The target was a DUF3489 domain-containing protein from Alphaproteobacteria.

Target sequence: MAKAAKTTNPETLAKEDAPTPKGPRVTKQQIMIDMLSRPEGATIEELAEATQWLGHTVRGAMSGALKKKLGLTITSEKEDPRGRVYRLT

Starting binder sequence: SALKLLERLMEYDFYRGMKFLDKLGVDNELMFYFIELSNRMYYRAYREIIESGLEDDPEFALKLVKKAMKEIRKRFKKAYKKRLKEKKKNQ

Predicted starting complex, target first:
């Protein structure tokens, strides 16, 4: 399994008491953009963990939304032992 | 294994859906709606297959994947029609 998204959130007990403020929530798209913007970049696995998405979903979001719809330029480089690292340029 | 082949089928269907939507010219909001919807439906199908203990039954597993594909299409069509209706109203 590429990613096990089912984890009990430690904050589950306070979920109903954590009101959604009237204002922007950090979207999964913005999470990806933020992580890809850092000098260290991100791997697919790191992005999948942060978004709680399947790995292929992360890849698709990069190619089909970030690159194609938002026009962002994403590069990648193999950086062992971490793996293939993606970055916004 | 049979489960690995189904994972690749889900991935293939997802990318074909994105390609189709890109050709339709959907905006970023609808594209991300599709992406999140697909993830949710495929993750649910994946969990059902594993929890059933029937991942080695390809007919059962394929049935669950096809159900997810239909639900994705159904919910996306509804959102897409709503967006077109809003654009027409705002002309």
């Amino acid at each position: 399994m590429a990613k096990a998204a089912k984890t009990t959130n430690p904050e589950t007990l306070a979920k109903e008491d954590a009101p959604t403020p009237k204002g922007p929530r950090v979207t999964k798209q913005q999470i990806m953009i933020d992580m890809l913007s850092r000098p260290e970049g991100a791997t697919i696995e790191e992005l999948a963990e942060a978004t709680q998405w399947l790995g292929h979903t992360v890849r698709g979001a990069m190619s089909g939304a970030l690159k194609k719809k938002l026009g962002l330029t994403i590069t990648s480089e193999k950086e062992d032992p971490r793996g293939r690292v993606y970055r916004l340029t | 294994s049979a489960l690995k082949l189904l994972e690749r089928l889900m991935e293939y269907d997802f990318y074909r859906g994105m390609k189709f939507l890109d050709k339709l010219g959907v905006d970023n909001e609808l594209m991300f709606y599709f992406i999140e919807l697909s993830n949710r439906m495929y993750y649910r199908a994946y969990r059902e297959i594993i929890e059933s203990g029937l991942e080695d039954d390809p007919e059962f597993a394929l049935k669950l994947v096809k159900k997810a594909m239909k639900e994705i299409r159904k919910r996306f069509k509804k959102a897409y029609k709503k967006r077109l209706k809003e654009k027409k109203k705002n002309q």

All structures and changes in binding described here came from computation, not from measurement.

## Design 1: N39D

The binder's Asn39, in helix 2, lay against target Trp53 and Thr57, hydrogen bonding to Thr57 and the Leu54 backbone. The model said N39D strengthened the interface, and it became the running best. Asp39 kept all these contacts, while binder Phe32 lost touch with target Ala65. A carboxylate may accept hydrogen bonds better here than an amide of the same size.

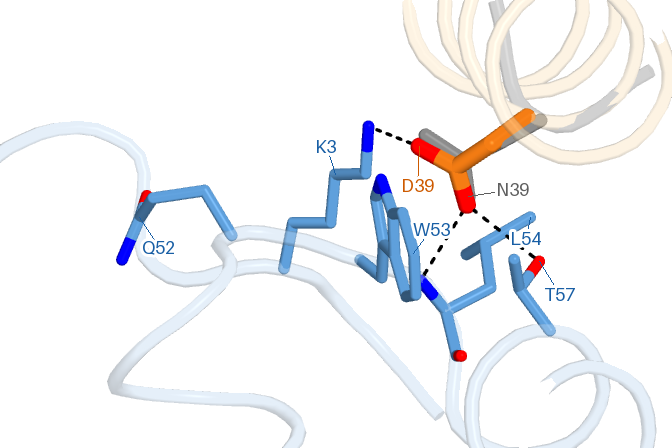
N39D, with the old side chain gray, the new one orange, and target residues including Trp53, Leu54 and Thr57 blue. Each close-up shows one of several predicted models, with close polar atoms joined by dashes; the description keeps to bonds found in a majority of the models.

## Design 2: V26G

Binder Val26, in the loop between helices 1 and 2, hydrogen bonded through its backbone to target Lys69. The V26G variant showed far poorer predicted binding and was dropped. It could not be placed reliably on the target. Glycine retains the bonding backbone atoms, but may have left the loop too flexible.

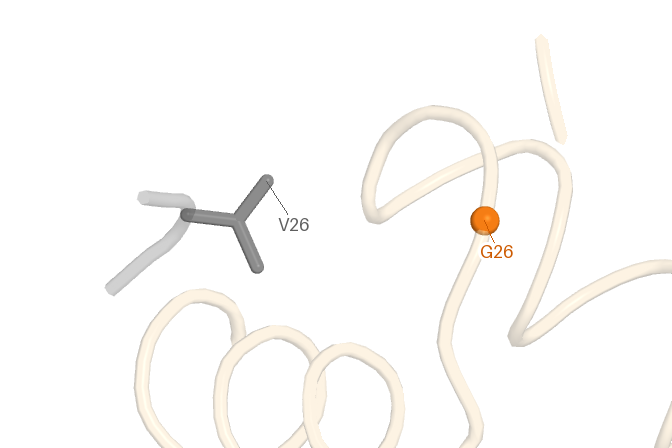
V26G overlaid on the earlier pose, with no target residue close enough to draw.

## Design 3: I35T and Y42L

In binder helix 2, Ile35 rested on target Trp53 and Ala61, while Tyr42 grazed Leu54. Predicted affinity for the double mutant fell steeply, and it was discarded. No convincing complex emerged. A smaller, polar threonine may suit that hydrophobic patch poorly, but the two mutations were not tested separately.

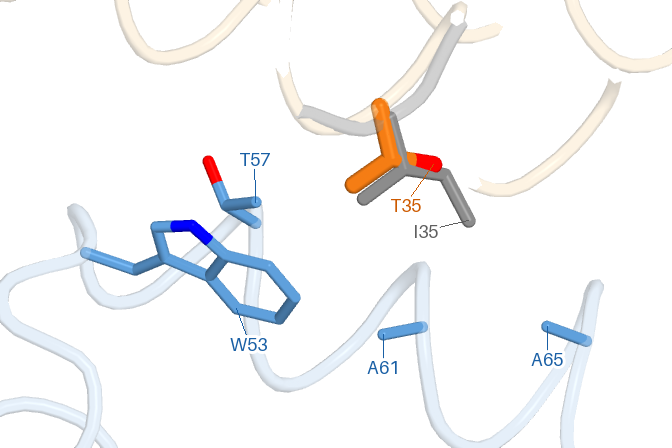
I35T overlaid on the earlier pose, beside target Trp53, Thr57, Ala61 and Ala65.

## Design 4: F14M

Binder Phe14, in helix 1, covered target His56, Thr57 and Gly60. The model said F14M greatly weakened the interface, so Phe14 stayed. The variant's position on the target was uncertain. Glycine leaves a helix surface exposed, and a flat ring probably covers it better than a flexible chain.

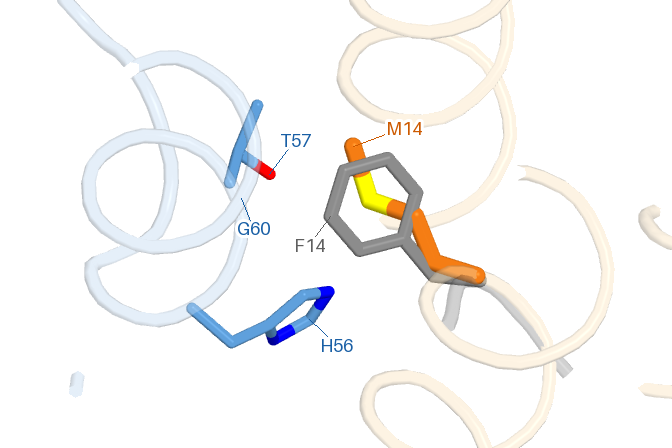
F14M overlaid on the earlier pose, beside target His56, Thr57 and Gly60.

## Design 5: G25V

Gly25, in the binder's loop, only brushed target Lys69. The G25V variant showed much poorer predicted binding and was set aside. It had no dependable pose. Glycine allows backbone angles that branched valine resists, and the turn may need them.

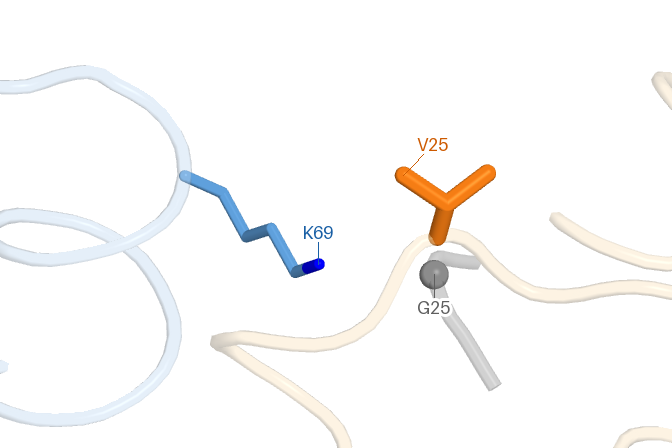
G25V overlaid on the earlier pose, near target Lys69.

## Design 6: D39F and Y43Q

Binder Asp39 hydrogen bonded to target Thr57 and the Leu54 backbone, while Tyr43, a helical turn away, skimmed Leu54. Predicted affinity for the pair dropped sharply, and neither was kept. The complex was too uncertain to interpret. Phenylalanine is bulky and cannot replace those hydrogen bonds, although Y43Q may also have contributed.

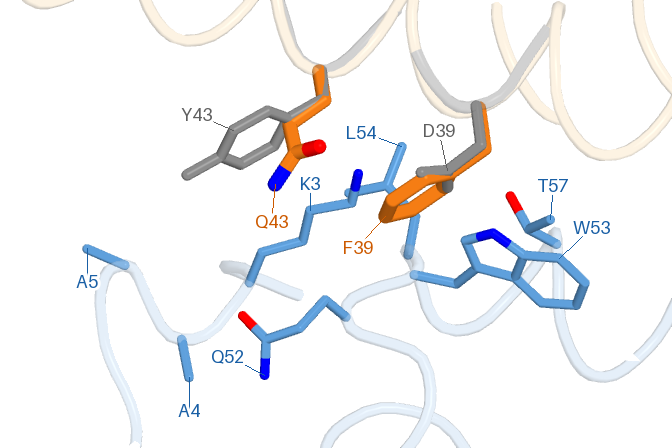
D39F and Y43Q overlaid on the earlier pose, with target residues including Trp53, Leu54 and Thr57.

## Design 7: D39S

This mutation changed binder Asp39 alone, at its site against target Trp53, Leu54 and Thr57. The model said D39S severely weakened the interface, so aspartate remained. No trustworthy pose was found. Serine can hydrogen bond, but is probably too short to reach the partners that asparagine and aspartate shared.

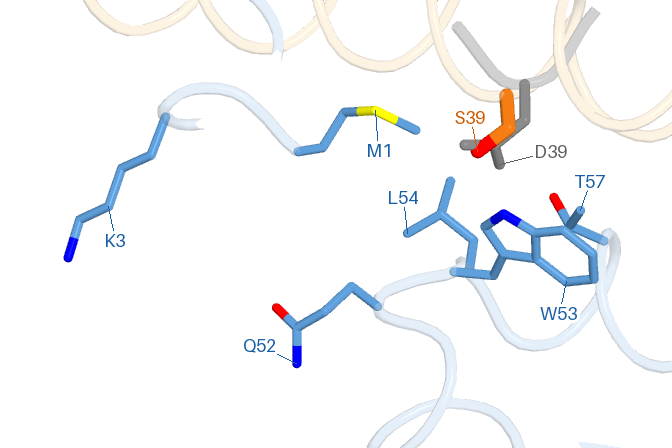
D39S with target residues including Trp53, Leu54 and Thr57.

## Design 8: D13Y and R40K

Neither binder Asp13, in helix 1, nor Arg40, in helix 2, touched the target consistently. The double mutant showed better predicted binding and became the running best, carrying N39D with it. The new residues made no lasting contact either, but binder Tyr15 moved from target Gly60 to His56. The effect may have been indirect, and neither mutation could be credited alone.

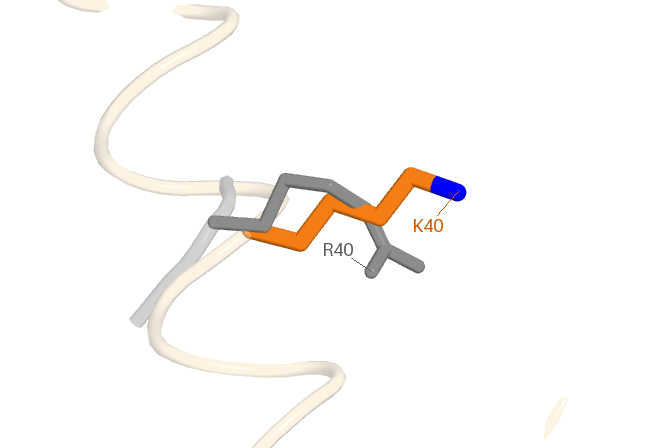
R40K, with no target residue close enough to draw.

## Design 9: K74R

Binder Lys74, in helix 3, had no regular partner on the target. Predicted affinity for K74R stayed about the same, and the running best was retained. The pose shifted, but Arg74 also stayed clear of the target, consistent with a charge-preserving swap outside the interface.

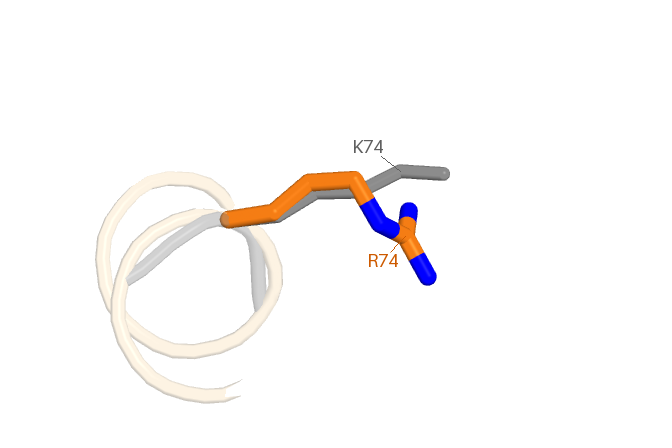
K74R with the old binder overlaid on the new pose and no target residue close enough to draw.

## Design 10: M18Y and D27W

Binder Met18, in helix 1, lay over target Gly60 and Gly64, while Asp27 in the loop lightly touched Lys69. The model said the pair greatly weakened the interface, and both were dropped. The variant lacked a reliable pose. Tyrosine may have crowded the target helix, or tryptophan may have disturbed the loop and removed a useful charge.

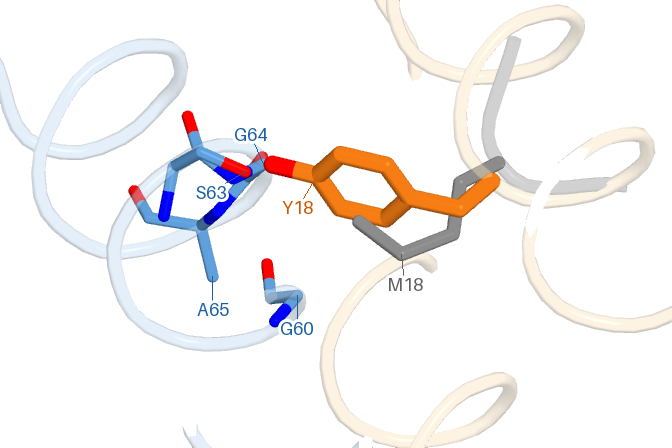
M18Y overlaid on the earlier pose, beside target Gly60, Ser63, Gly64 and Ala65.

## Design 11: F32W

Binder Phe32, in helix 2, sat against target Lys28, Gln29 and Trp53. The F32W variant showed poorer predicted binding and was not kept. Trp32 retained those neighbors and added Ala61, Ala65 and Leu66. Touching more of the target did not mean fitting it better, and the larger rigid ring may have crowded the site.

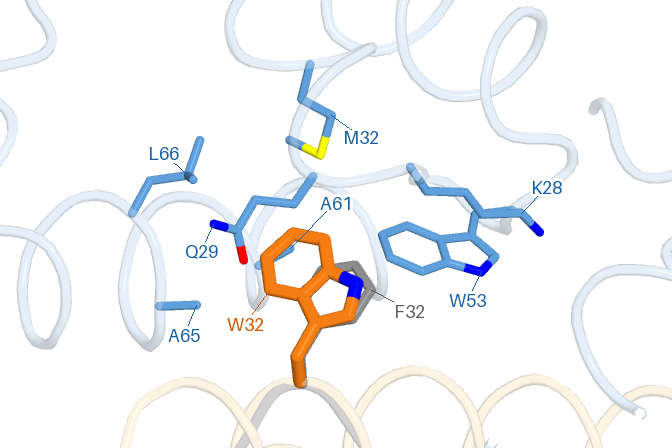
F32W with the old binder overlaid on the new pose, among target residues including Gln29, Trp53 and Ala65.

## Design 12: E11S

Binder Glu11, in helix 1, leaned on target His56. Predicted affinity for E11S went down, so glutamate stayed. Ser11 still touched His56, so the contacts alone did not explain the decline. Glutamate's length, charge or stronger preference for helices may have mattered.

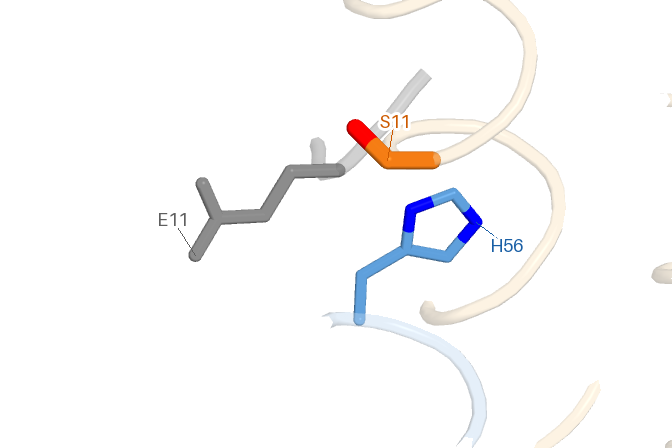
E11S beside target His56.

## Design 13: Y15L and M18N

Binder Tyr15 touched target His56 and hydrogen bonded to its backbone, while Met18 covered Gly60 and Gly64. The model said these mutations together weakened the interface drastically, and they were discarded. No credible placement emerged. Leucine lacks tyrosine's hydroxyl and asparagine is shorter and more polar than methionine, so either could have been responsible.

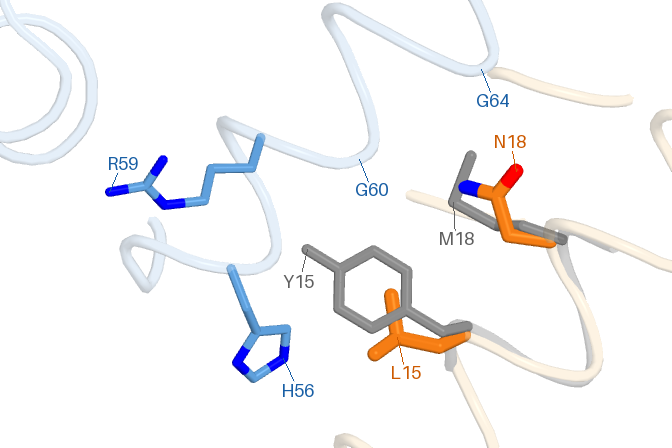
Y15L and M18N overlaid on the earlier pose, beside target His56, Arg59, Gly60 and Gly64.

## Design 14: V26I

This mutation lengthened binder Val26, whose backbone bonded to target Lys69. The V26I variant showed poorer predicted binding, and valine was retained. The hydrogen bond survived. Since isoleucine cost less than glycine had, the loop may need a branched side chain for support, with valine the closer fit.

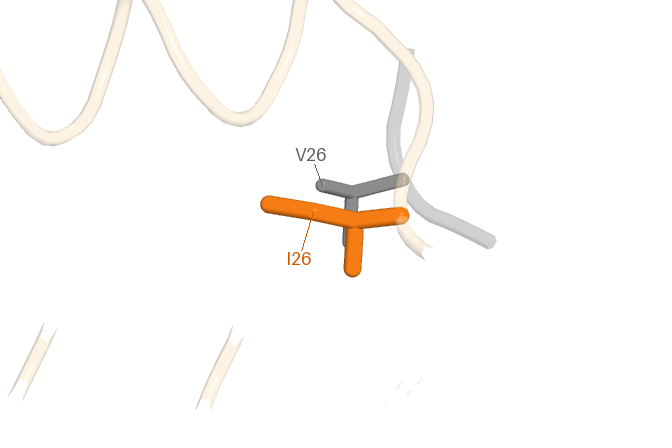
V26I, with no target residue close enough to draw.

## Design 15: D22Y

Binder Asp22, in helix 1, formed salt bridges with target Lys68 and Lys69. Predicted affinity for D22Y fell a long way, and it was dropped. Tyr22 lay against both lysines, but the salt bridges were gone. This positive patch apparently needed an opposite charge more than a larger surface.

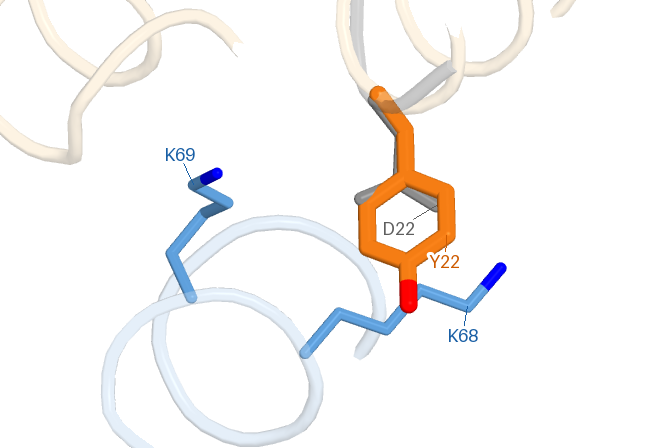
D22Y with the old binder overlaid on the new pose, beside target Lys68 and Lys69.

## Design 16: N28Y

Binder Asn28, in helix 2, hydrogen bonded to target Gln29 and touched Lys69 and Leu70. The model said N28Y weakened the interface, so asparagine stayed. Tyr28 kept those interactions and added packing against Gln29 and Ala65, but the pose shifted. Making room for the ring may have worsened the fit elsewhere.

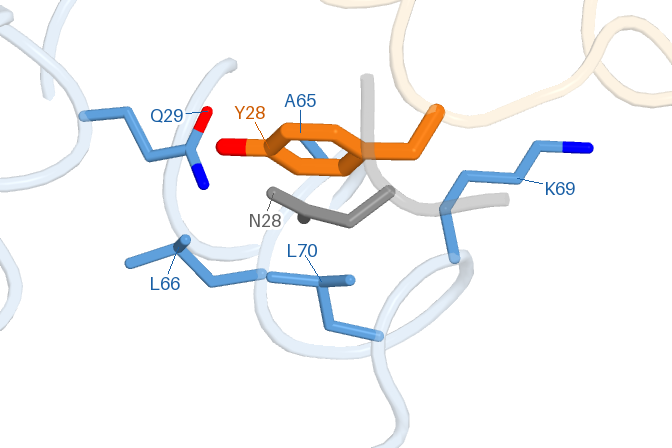
N28Y among target Gln29, Ala65, Leu66, Lys69 and Leu70.

## Design 17: E7D and Y42I

Binder Glu7, in helix 1, had no persistent target contact, while Tyr42 now rested on target Leu54. The double mutant showed far poorer predicted binding and was set aside. In a shifted pose, Asp7 met Leu54, Ile42 only grazed His56, and binder Tyr15 no longer packed against His56. Losing the ring at 42 may have hurt, as in Design 3, but both designs carried a second mutation.

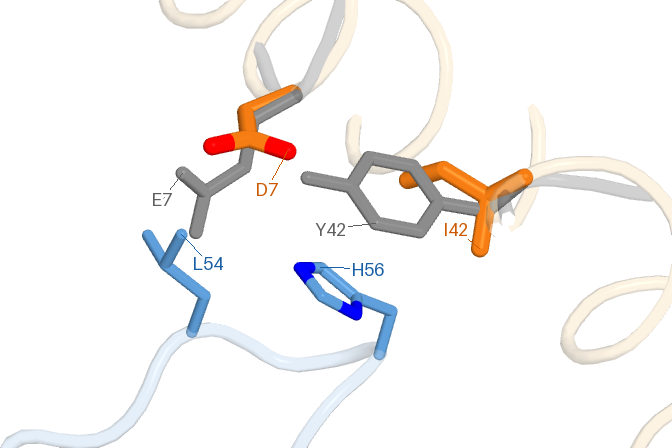
E7D and Y42I with the old binder overlaid on the new pose, near target Leu54 and His56.

## Design 18: F32M

Binder Phe32 still sat against target Lys28, Gln29 and Trp53. Predicted affinity for F32M rose greatly, making it the running best, with N39D, D13Y and R40K retained. Met32 kept Gln29 and Trp53, left Lys28 and reached Ala65, while binder Ile35 lost contact with Trp53. The order of methionine over phenylalanine over tryptophan suggested that this site preferred a slim, flexible hydrophobic chain.

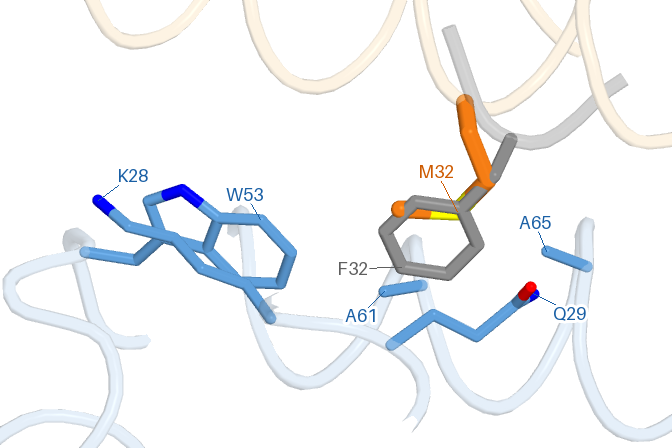
F32M among target Lys28, Gln29, Trp53, Ala61 and Ala65.

## Design 19: F14W and Y43S

Binder Phe14 covered target His56, Thr57 and Gly60, and Tyr43 now lay against target Leu13. The model said the pair greatly weakened the interface, and neither was kept. The pose shifted, with Trp14 losing Gly60 and Ser43 merely brushing Leu54. Binder Met10 reached His56, but Tyr15 lost its hydrogen bond and Tyr42 left Leu54. An oversized ring at 14, a missing ring at 43, or both could have unseated the binder.

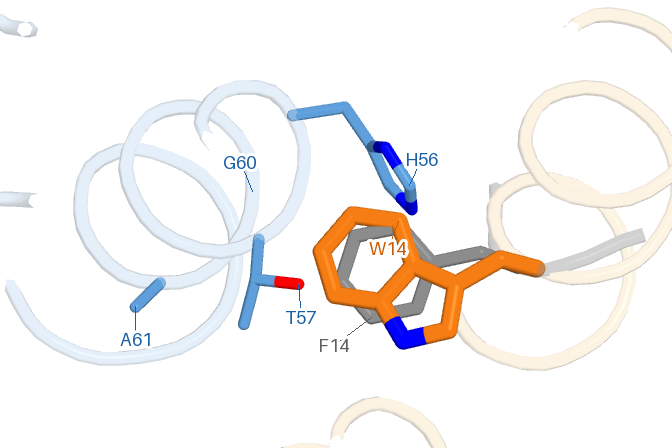
F14W with the old binder overlaid on the new pose, beside target His56, Thr57, Gly60 and Ala61.

## What the predictions favored

The overall best was Design 18, carrying D13Y, F32M, N39D and R40K. Its predicted binding was far better than that of the starting design, and its interface was modelled with confidence.

Final binder sequence: SALKLLERLMEYYFYRGMKFLDKLGVDNELMMYFIELSDKMYYRAYREIIESGLEDDPEFALKLVKKAMKEIRKRFKKAYKKRLKEKKKNQ

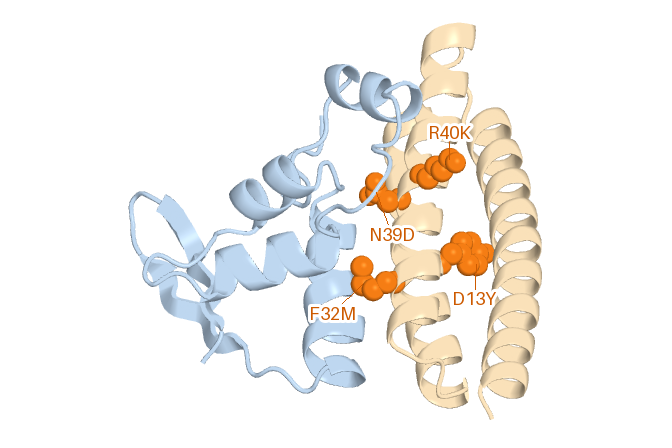
The whole final complex, with the target pale blue, the binder pale orange, and side chains that differ from the start as orange spheres.

Along binder helix 1, the predictions favored Glu11 against target His56, a phenylalanine ring at 14 over His56, Thr57 and Gly60, and a negative charge at 22 facing Lys68 and Lys69. Tyr15 bonded to the His56 backbone and Met18 covered Gly60, though neither was mutated alone. In the loop, glycine at 25 and valine at 26 were preferred, probably to position the backbone toward target Lys69.

Along binder helix 2, they favored a compact asparagine at 28 for target Gln29, a flexible methionine at 32 among Gln29, Trp53 and Ala65, and aspartate at 39 for Thr57 and the Leu54 backbone. Other support was not tested in isolation: Met31 touched target Lys69, Ile35 touched Ala61, Glu36 touched Trp53 and Tyr42 touched Leu54. Binder Tyr43, Tyr46 and Arg47 gathered on target Leu13, with Arg47 also forming a salt bridge to Asp17.

The predictions argued against removing the charge at binder position 22, shortening the side chains at 11 or 39, replacing the ring at 14, altering the loop at 25 or 26, and adding bulk at 28 or 32. On this target they favored matched size and charge over simply touching more residues.